How does a protein grip a surface made largely of methionines, small nonpolar side chains and exposed backbone, with only scattered charges to steer by? That is the problem posed by this mostly helical site on antibiotic biosynthesis monooxygenase from Litoreibacter. The binder is a 117-residue nanobody, numbered sequentially along its chain rather than by an antibody scheme.

Target sequence: MTTHTSDGQVAEIVTFRLKDGVSDTDYLALTHPSHAFVSYARGFVTRRLSKGADGTWTDYTIWQSLDDAKAAQADFMAQDFAPAMVGAIDGDTMRMEHQQVLWAPG

Starting nanobody: QVQLVESGGGLVQPGGSLRLSCAASRSLSDVFFMGWYRQAPGKERESVASHLRGADEVYADSVKGRFTISRDNAKNTVYLQMNSLKPEDTAVYYCTTIYKDSTERSWGQGTQVTVSS

All structures here are computed, so every effect on binding is a prediction rather than a measurement.

The nanobody starts with all three binding loops engaged. In CDR1, Phe32 lies against target Val86, Gly91 and Met94, and Phe33 against target Met77. CDR2 runs alongside target Met96, while CDR3 reaches target Lys19, Pro83 and Asp92.

In the first round, how would you characterise the effect of F32M, R53L and V58I?

Binding is predicted to improve. Met32 keeps the phenylalanine's partners. In CDR2, Leu53 gives up a salt bridge to target Asp92 and only grazes the surface, while Ile58 reaches target Gln73 as well as Lys70. Binder Thr103 gains a backbone hydrogen bond with target Ala84, though some packing elsewhere is lost. No one substitution can take the credit, and all three pass into the best design so far.

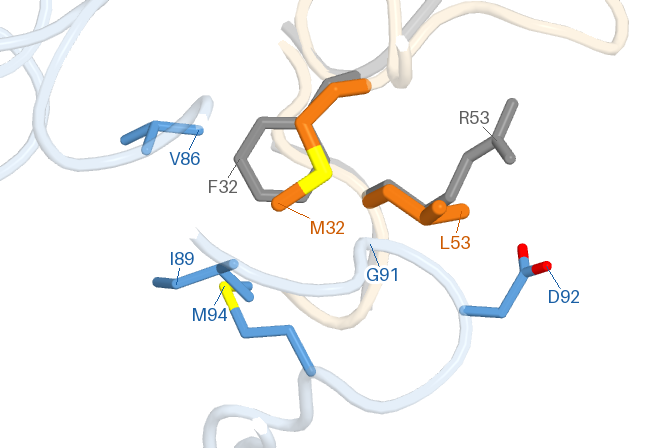
F32M and R53L, with old side chains in gray and new ones in orange, beside target Val86, Gly91, Asp92 and Met94 in blue. Throughout, dashed lines are the polar contacts of just the one model drawn; the text follows the consensus of the predictions, so the two can differ.

Can you tell me whether L52Y, S102D and R105M improve or worsen binding?

They worsen predicted binding greatly. Beforehand, Leu52 in CDR2 rests on target Met94 and Ser102 in CDR3 skims the surface. Arg105, also in CDR3, hydrogen-bonds to the backbone of target Met77 and Gln79, which a methionine side chain cannot do. That may matter, but the variant cannot be placed reliably, so its contacts are unknown.

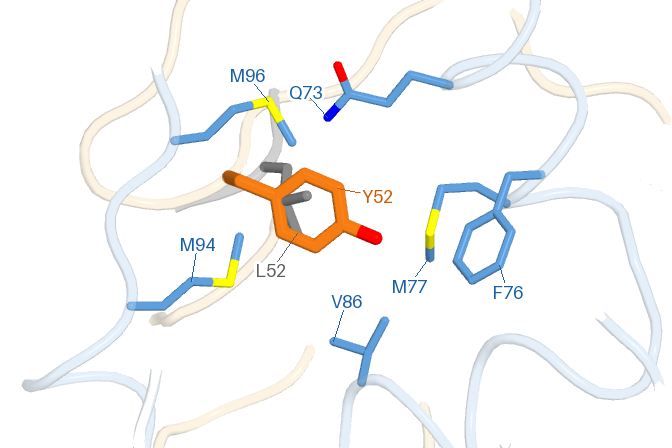
L52Y among target Gln73, Phe76, Met77, Met94 and Met96.

Could you say whether A55Y with R105M is a favourable change?

No, it is predicted to be strongly unfavourable. Ala55 in CDR2 sits against target Met96, where a tyrosine may not fit, and the binder again loses Arg105. With no dependable arrangement for the complex, either explanation remains a guess.

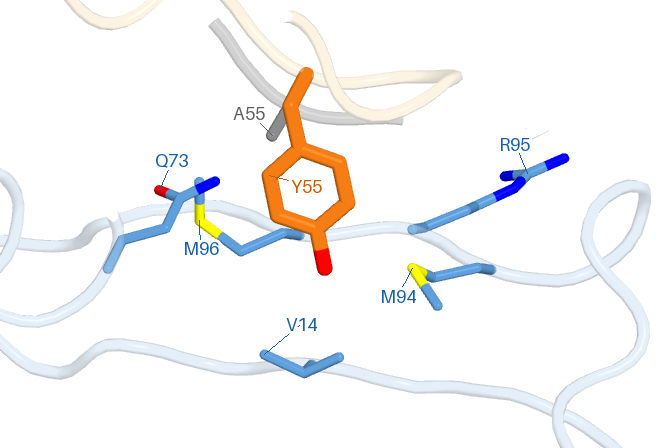
A55Y near target Val14, Gln73, Arg95 and Met96.

What effect do M32S, F33W and E104D have?

Modelled binding suffers badly. Ser32 only brushes target Val86, where methionine covers Val86, Gly91 and Met94. Trp33 still meets target Met77, and Asp104 in CDR3 stays at the fringe of target Pro83. Uncovering the nonpolar patch is a plausible cause, although the bulkier ring could contribute.

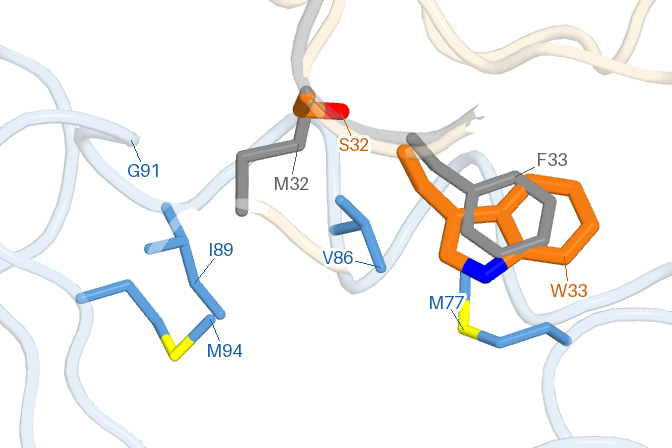
M32S and F33W with target Met77, Val86, Gly91 and Met94.

Do S102T and T103S improve or worsen binding?

They improve it, by prediction. Thr102 stays at the margin, and Ser103 loses threonine's backbone hydrogen bond to target Ala84. Elsewhere, however, binder Leu52, Ile98 and Arg105 regain contact with target Met77, Val86 and Ala78, respectively. The changed CDR3 may let these residues settle more closely. Both substitutions join the best design so far.

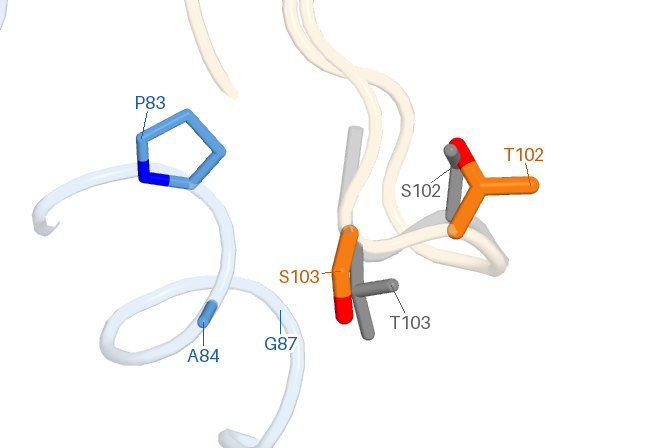
S102T and T103S beside target Pro83, Ala84 and Gly87.

Would F33M, I58V and T102N be a favourable change?

No, the prediction is very unfavourable. Met33 still touches target Met77, Val58 keeps target Lys70 and Gln73 and adds Ala74, and Asn102 remains peripheral. The binder's framework Tyr37 switches backbone partners, and its Ile98 loses target Val86. This suggests a shifted fit, but hardly explains so large a drop.

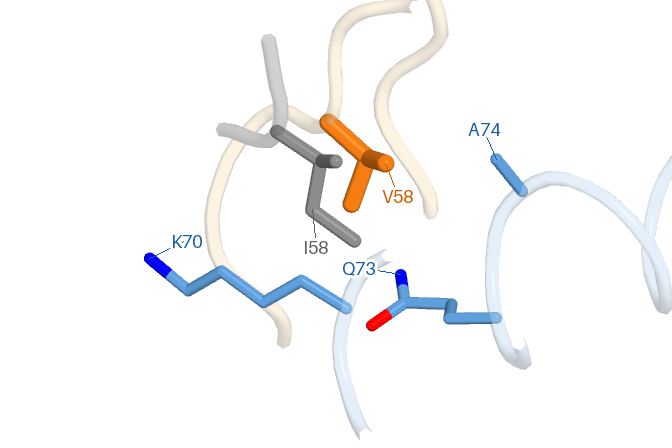
I58V beside target Lys70, Gln73 and Ala74.

How would you describe the effect of L52K, S103W and R105N?

Predicted binding suffers severely, and the variant finds no trustworthy position on the target. Lys52 brings a charge where leucine meets target Met77 and Met94, Trp103 adds bulk at a light contact, and Asn105 may be too short to reach arginine's backbone partners. Any of these could be responsible.

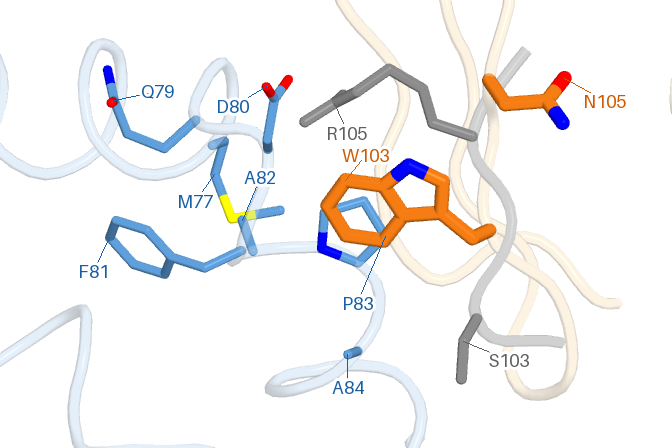
R105N and S103W, laid onto the earlier design's pose, near target Met77, Gln79, Pro83 and Ala84.

Can you tell me whether G54Y and I58L help or harm binding?

They harm it greatly in the model. Leu58 keeps isoleucine's partners, but Tyr54 lies against target Asp92 and loses glycine's backbone hydrogen bond to target Met96. Glycine permits close approaches and backbone angles that other residues resist, and CDR2 may need that freedom to pair with this strand.

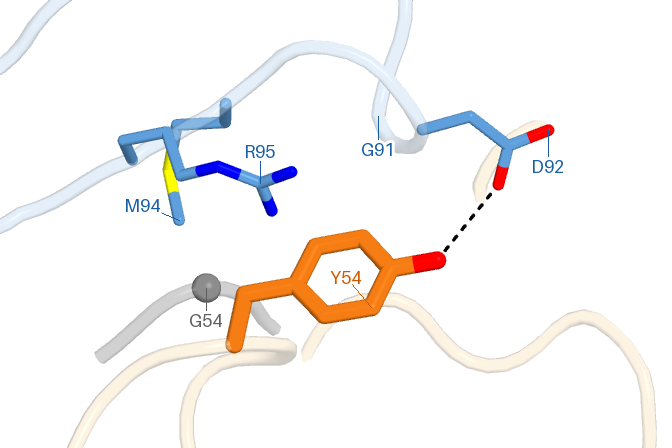
G54Y with target Gly91, Asp92, Met94 and Arg95.

May I ask whether I98L with S103F is favourable?

No, it is computed to be highly unfavourable. Leu98 retains target Pro83 and Val86, and Phe103 makes fuller contact than serine, covering target Ala84, Gly87 and Ala88. Yet binder Gly54 loses its bond to target Met96, and Leu53 leaves target Gly91. New packing in CDR3 may come at the expense of CDR2.

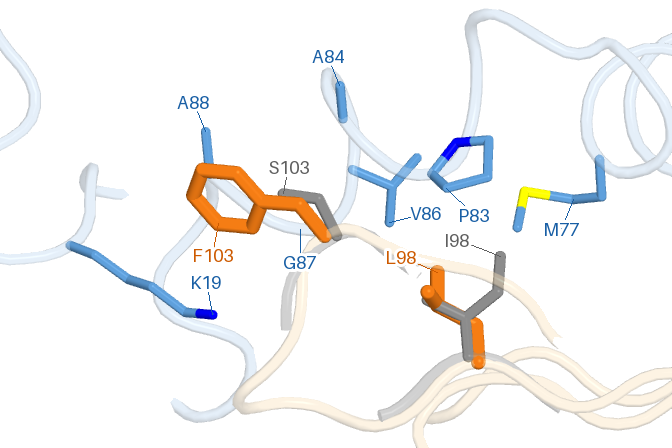
I98L and S103F near target Pro83, Ala84, Val86, Gly87 and Ala88.

What do K100L and D101S do to binding?

Binding is expected to suffer. In CDR3, Leu100 keeps the backbone hydrogen bond to target Lys19 but cannot form lysine's salt bridge with target Asp92. Ser101, like the aspartate, hardly engages. Binder Met32 and Ile98 also lose some packing, so the charge pair may help seat its neighbours.

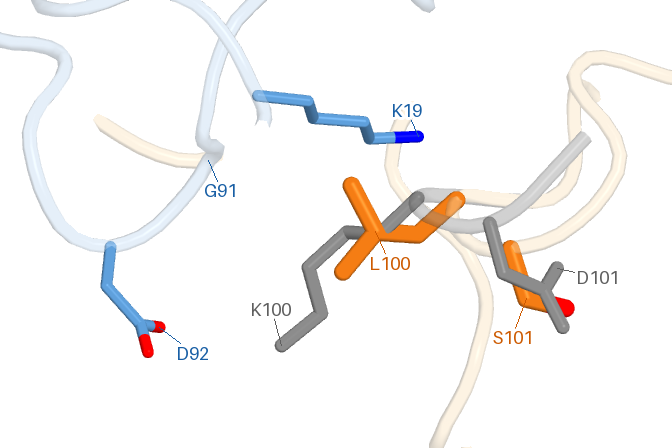
K100L and D101S beside target Lys19, Gly91 and Asp92.

Is binding better or worse with G54M and S103I?

It is predicted to be far worse. Ile103 gains packing against target Ala84, but Met54 loses the backbone bond to target Met96 and merely skims the target's Met94 and Arg95. Binder Met32 and Leu52 shed contacts too, suggesting that the disturbance spreads.

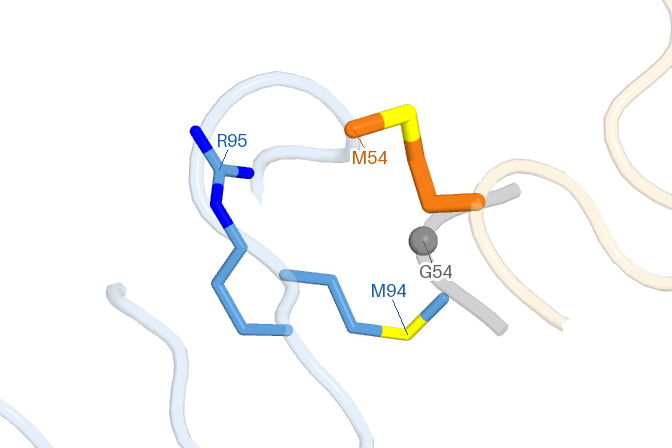
G54M beside target Met94 and Arg95.

Could you say whether M32F, I58N and R105M are favourable together?

No, they are modelled as very unfavourable. Phe32 adds contact with target Ile89, and Asn58 hydrogen-bonds to target Gln73 and the Lys70 backbone. Met105, however, keeps only target Pro83, losing arginine's backbone bonds, while binder Leu52 and Leu53 lose packing. The gains apparently fail to cover the losses.

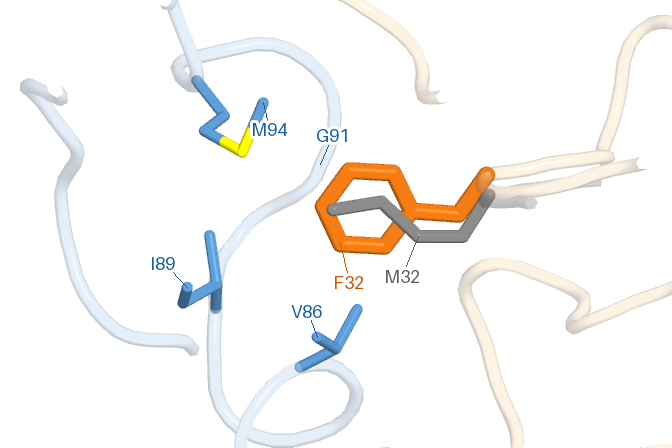
M32F among target Val86, Ile89, Gly91 and Met94.

How would you characterise E57P with R105M?

Computed binding suffers heavily. Position 57 in CDR2 has no lasting target contact before or after, while Met105 again lacks the bonds to target Met77 and Gln79. Arginine can donate hydrogen bonds to carbonyls exposed at a helix end, which may be why it suits this spot. Proline could also distort CDR2, so the blame cannot be assigned.

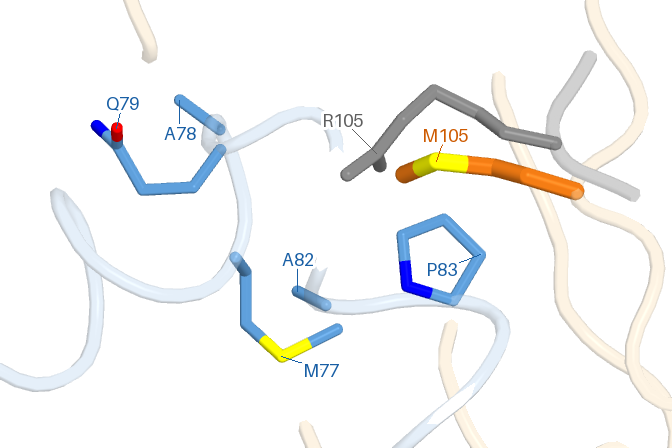
R105M beside target Met77, Ala78, Gln79 and Pro83.

Do G54D and S103N strengthen or weaken binding?

They weaken it sharply in the prediction. Asn103 meets target Ala84 more fully, but Asp54 loses the bond to target Met96 and finds no stable replacement. Target Met94 gains binder Leu53 and loses binder Met32, consistent with loops that have shifted.

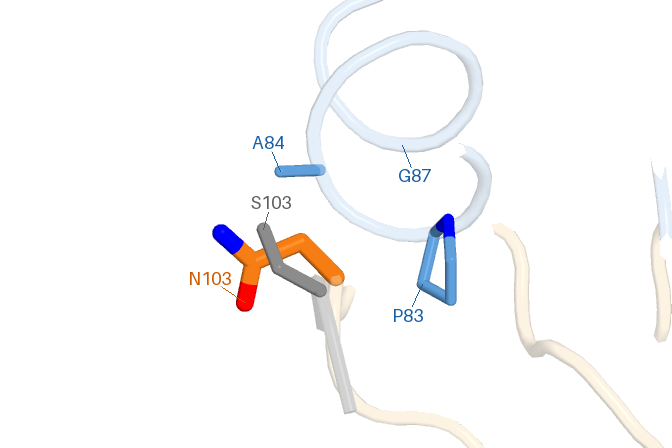
S103N near target Pro83, Ala84 and Gly87.

Is G54L with E104L a favourable change?

No, it is predicted to be unfavourable. Leu54 trades the bond to target Met96 for glancing contacts, Leu104 loses glutamate's faint touch on target Pro83, and binder Met32 and Leu53 lose packing. The contacts do not explain why this setback is milder than the earlier ones involving binder Gly54.

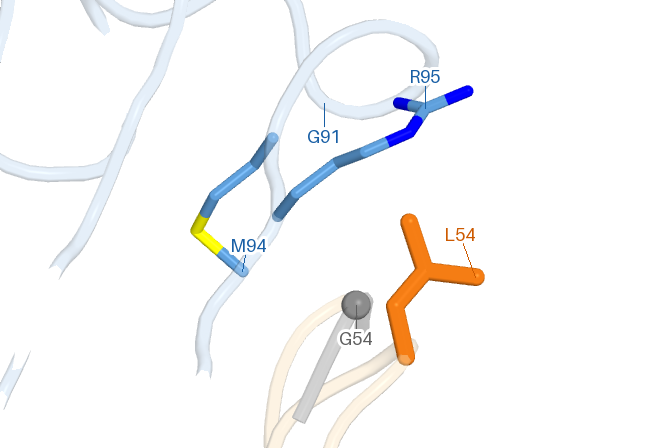
G54L with target Gly91, Met94 and Arg95.

What is the effect of K100N and R105V?

Binding is predicted to suffer greatly. The pair removes the side chains that form the salt bridge to target Asp92 and the hydrogen bonds to target Met77 and Gln79. Losing both anchors may be why no convincing bound arrangement emerges.

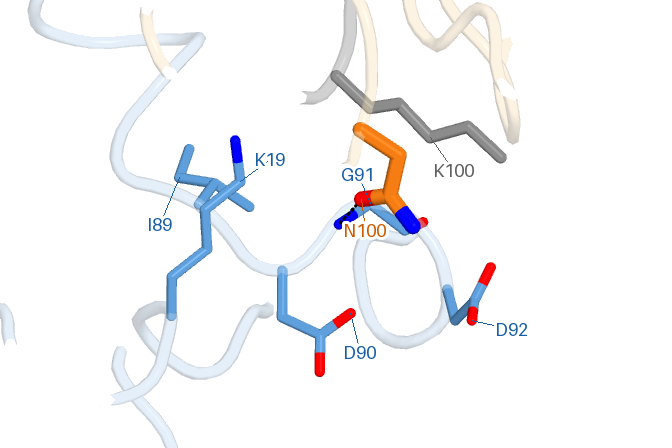
K100N near target Lys19, Asp90 and Asp92.

Can you tell me whether I98P and D101E improve or worsen binding?

They worsen modelled binding by a wide margin. Ile98 lies on target Pro83 and Val86, whereas Asp101 only grazes target Lys19. Proline could both reduce that packing and bend CDR3, but the variant's placement is too uncertain to tell.

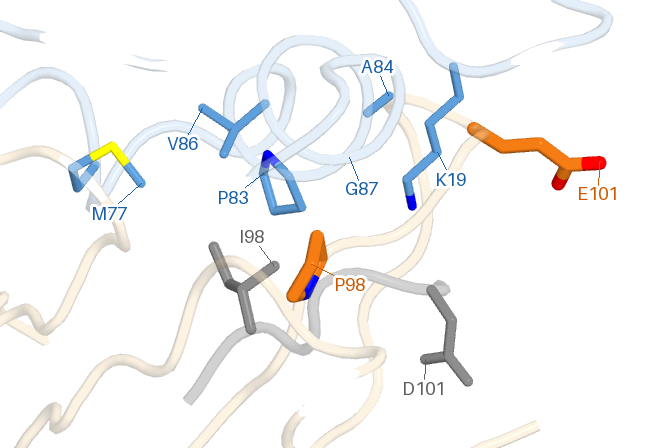
I98P and D101E with target Lys19, Pro83 and Val86.

Would you call F33R with G54A favourable?

No, it is expected to be strongly unfavourable. Arg33 puts a charge where a ring meets target Met77, and even alanine's methyl group might disturb the backbone pairing with target Met96. Both are inferences from the old contacts, since the new ones cannot be established.

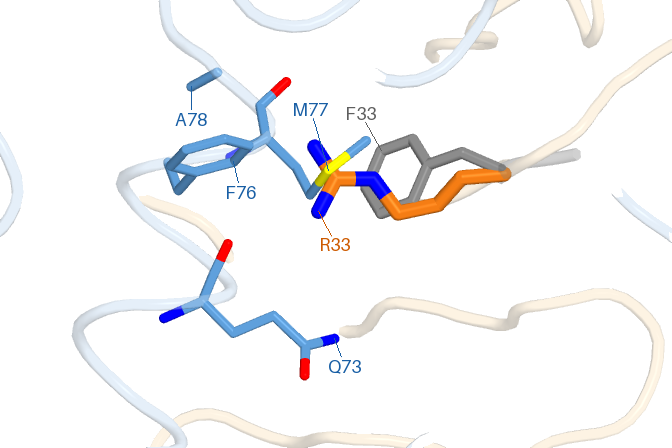
F33R, laid onto the earlier design's pose, near target Gln73, Phe76, Met77 and Ala78.

How do V31L and E57L affect binding?

Predicted binding improves. Neither position 31 in CDR1 nor position 57 in CDR2 touches the target consistently, before or after, so the contacts offer no explanation. An effect on loop shape is possible. Both substitutions are kept.

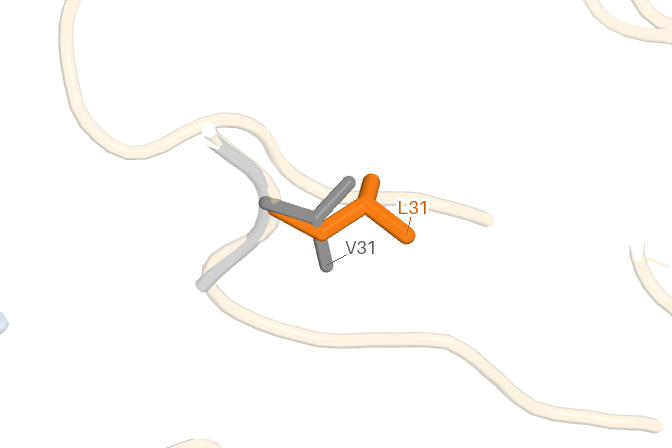
V31L, with no target residue near enough to be drawn.

Which design comes out best overall?

It is the one carrying V31L, F32M, R53L, E57L, V58I, S102T and T103S. It is predicted to bind far better than the starting nanobody, and its interface is modelled with confidence.

Final sequence: QVQLVESGGGLVQPGGSLRLSCAASRSLSDLMFMGWYRQAPGKERESVASHLLGADLIYADSVKGRFTISRDNAKNTVYLQMNSLKPEDTAVYYCTTIYKDTSERSWGQGTQVTVSS

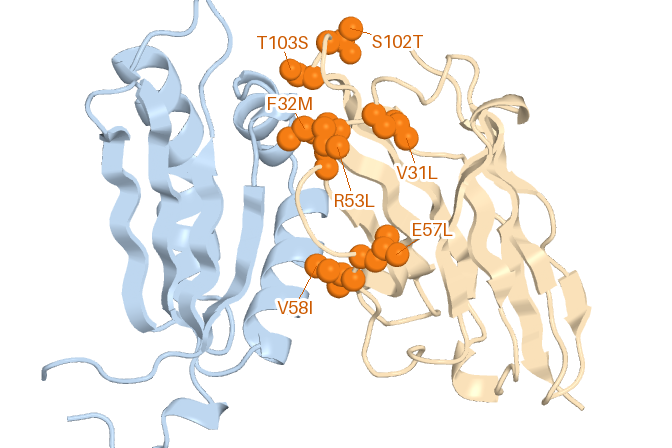
The whole final complex, with the target in pale blue, the binder in pale orange and the side chains that differ from the start as orange spheres.

What does this target want from a binder?

The predictions favour a nonpolar core held in place by polar anchors, though every round combines substitutions and each position's role is therefore inferred. The core has binder Met32 over target Val86, Gly91 and Met94, the ring of Phe33 on target Met77, Leu52 against target Met77 and Met94, and Ile98 on target Pro83 and Val86. Alongside it, small Ala55 meets target Met96, and Ile58 lies along target Lys70 and Gln73.

For anchors, the predictions favour glycine at binder position 54 to pair with the backbone of target Met96, lysine at 100 to meet target Asp92, and arginine at 105 to bond to the backbone of target Met77 and Gln79. Every variant that replaces one of these fares worse. Framework Tyr37 adds a hydrogen bond to the backbone of target Ala74.

The predictions argue against charges or small polar residues in the core, proline at binder positions 57 and 98, and large side chains at 103, even when these add contacts. They favour keeping the anchors intact and the core nonpolar while making modest changes around the edges.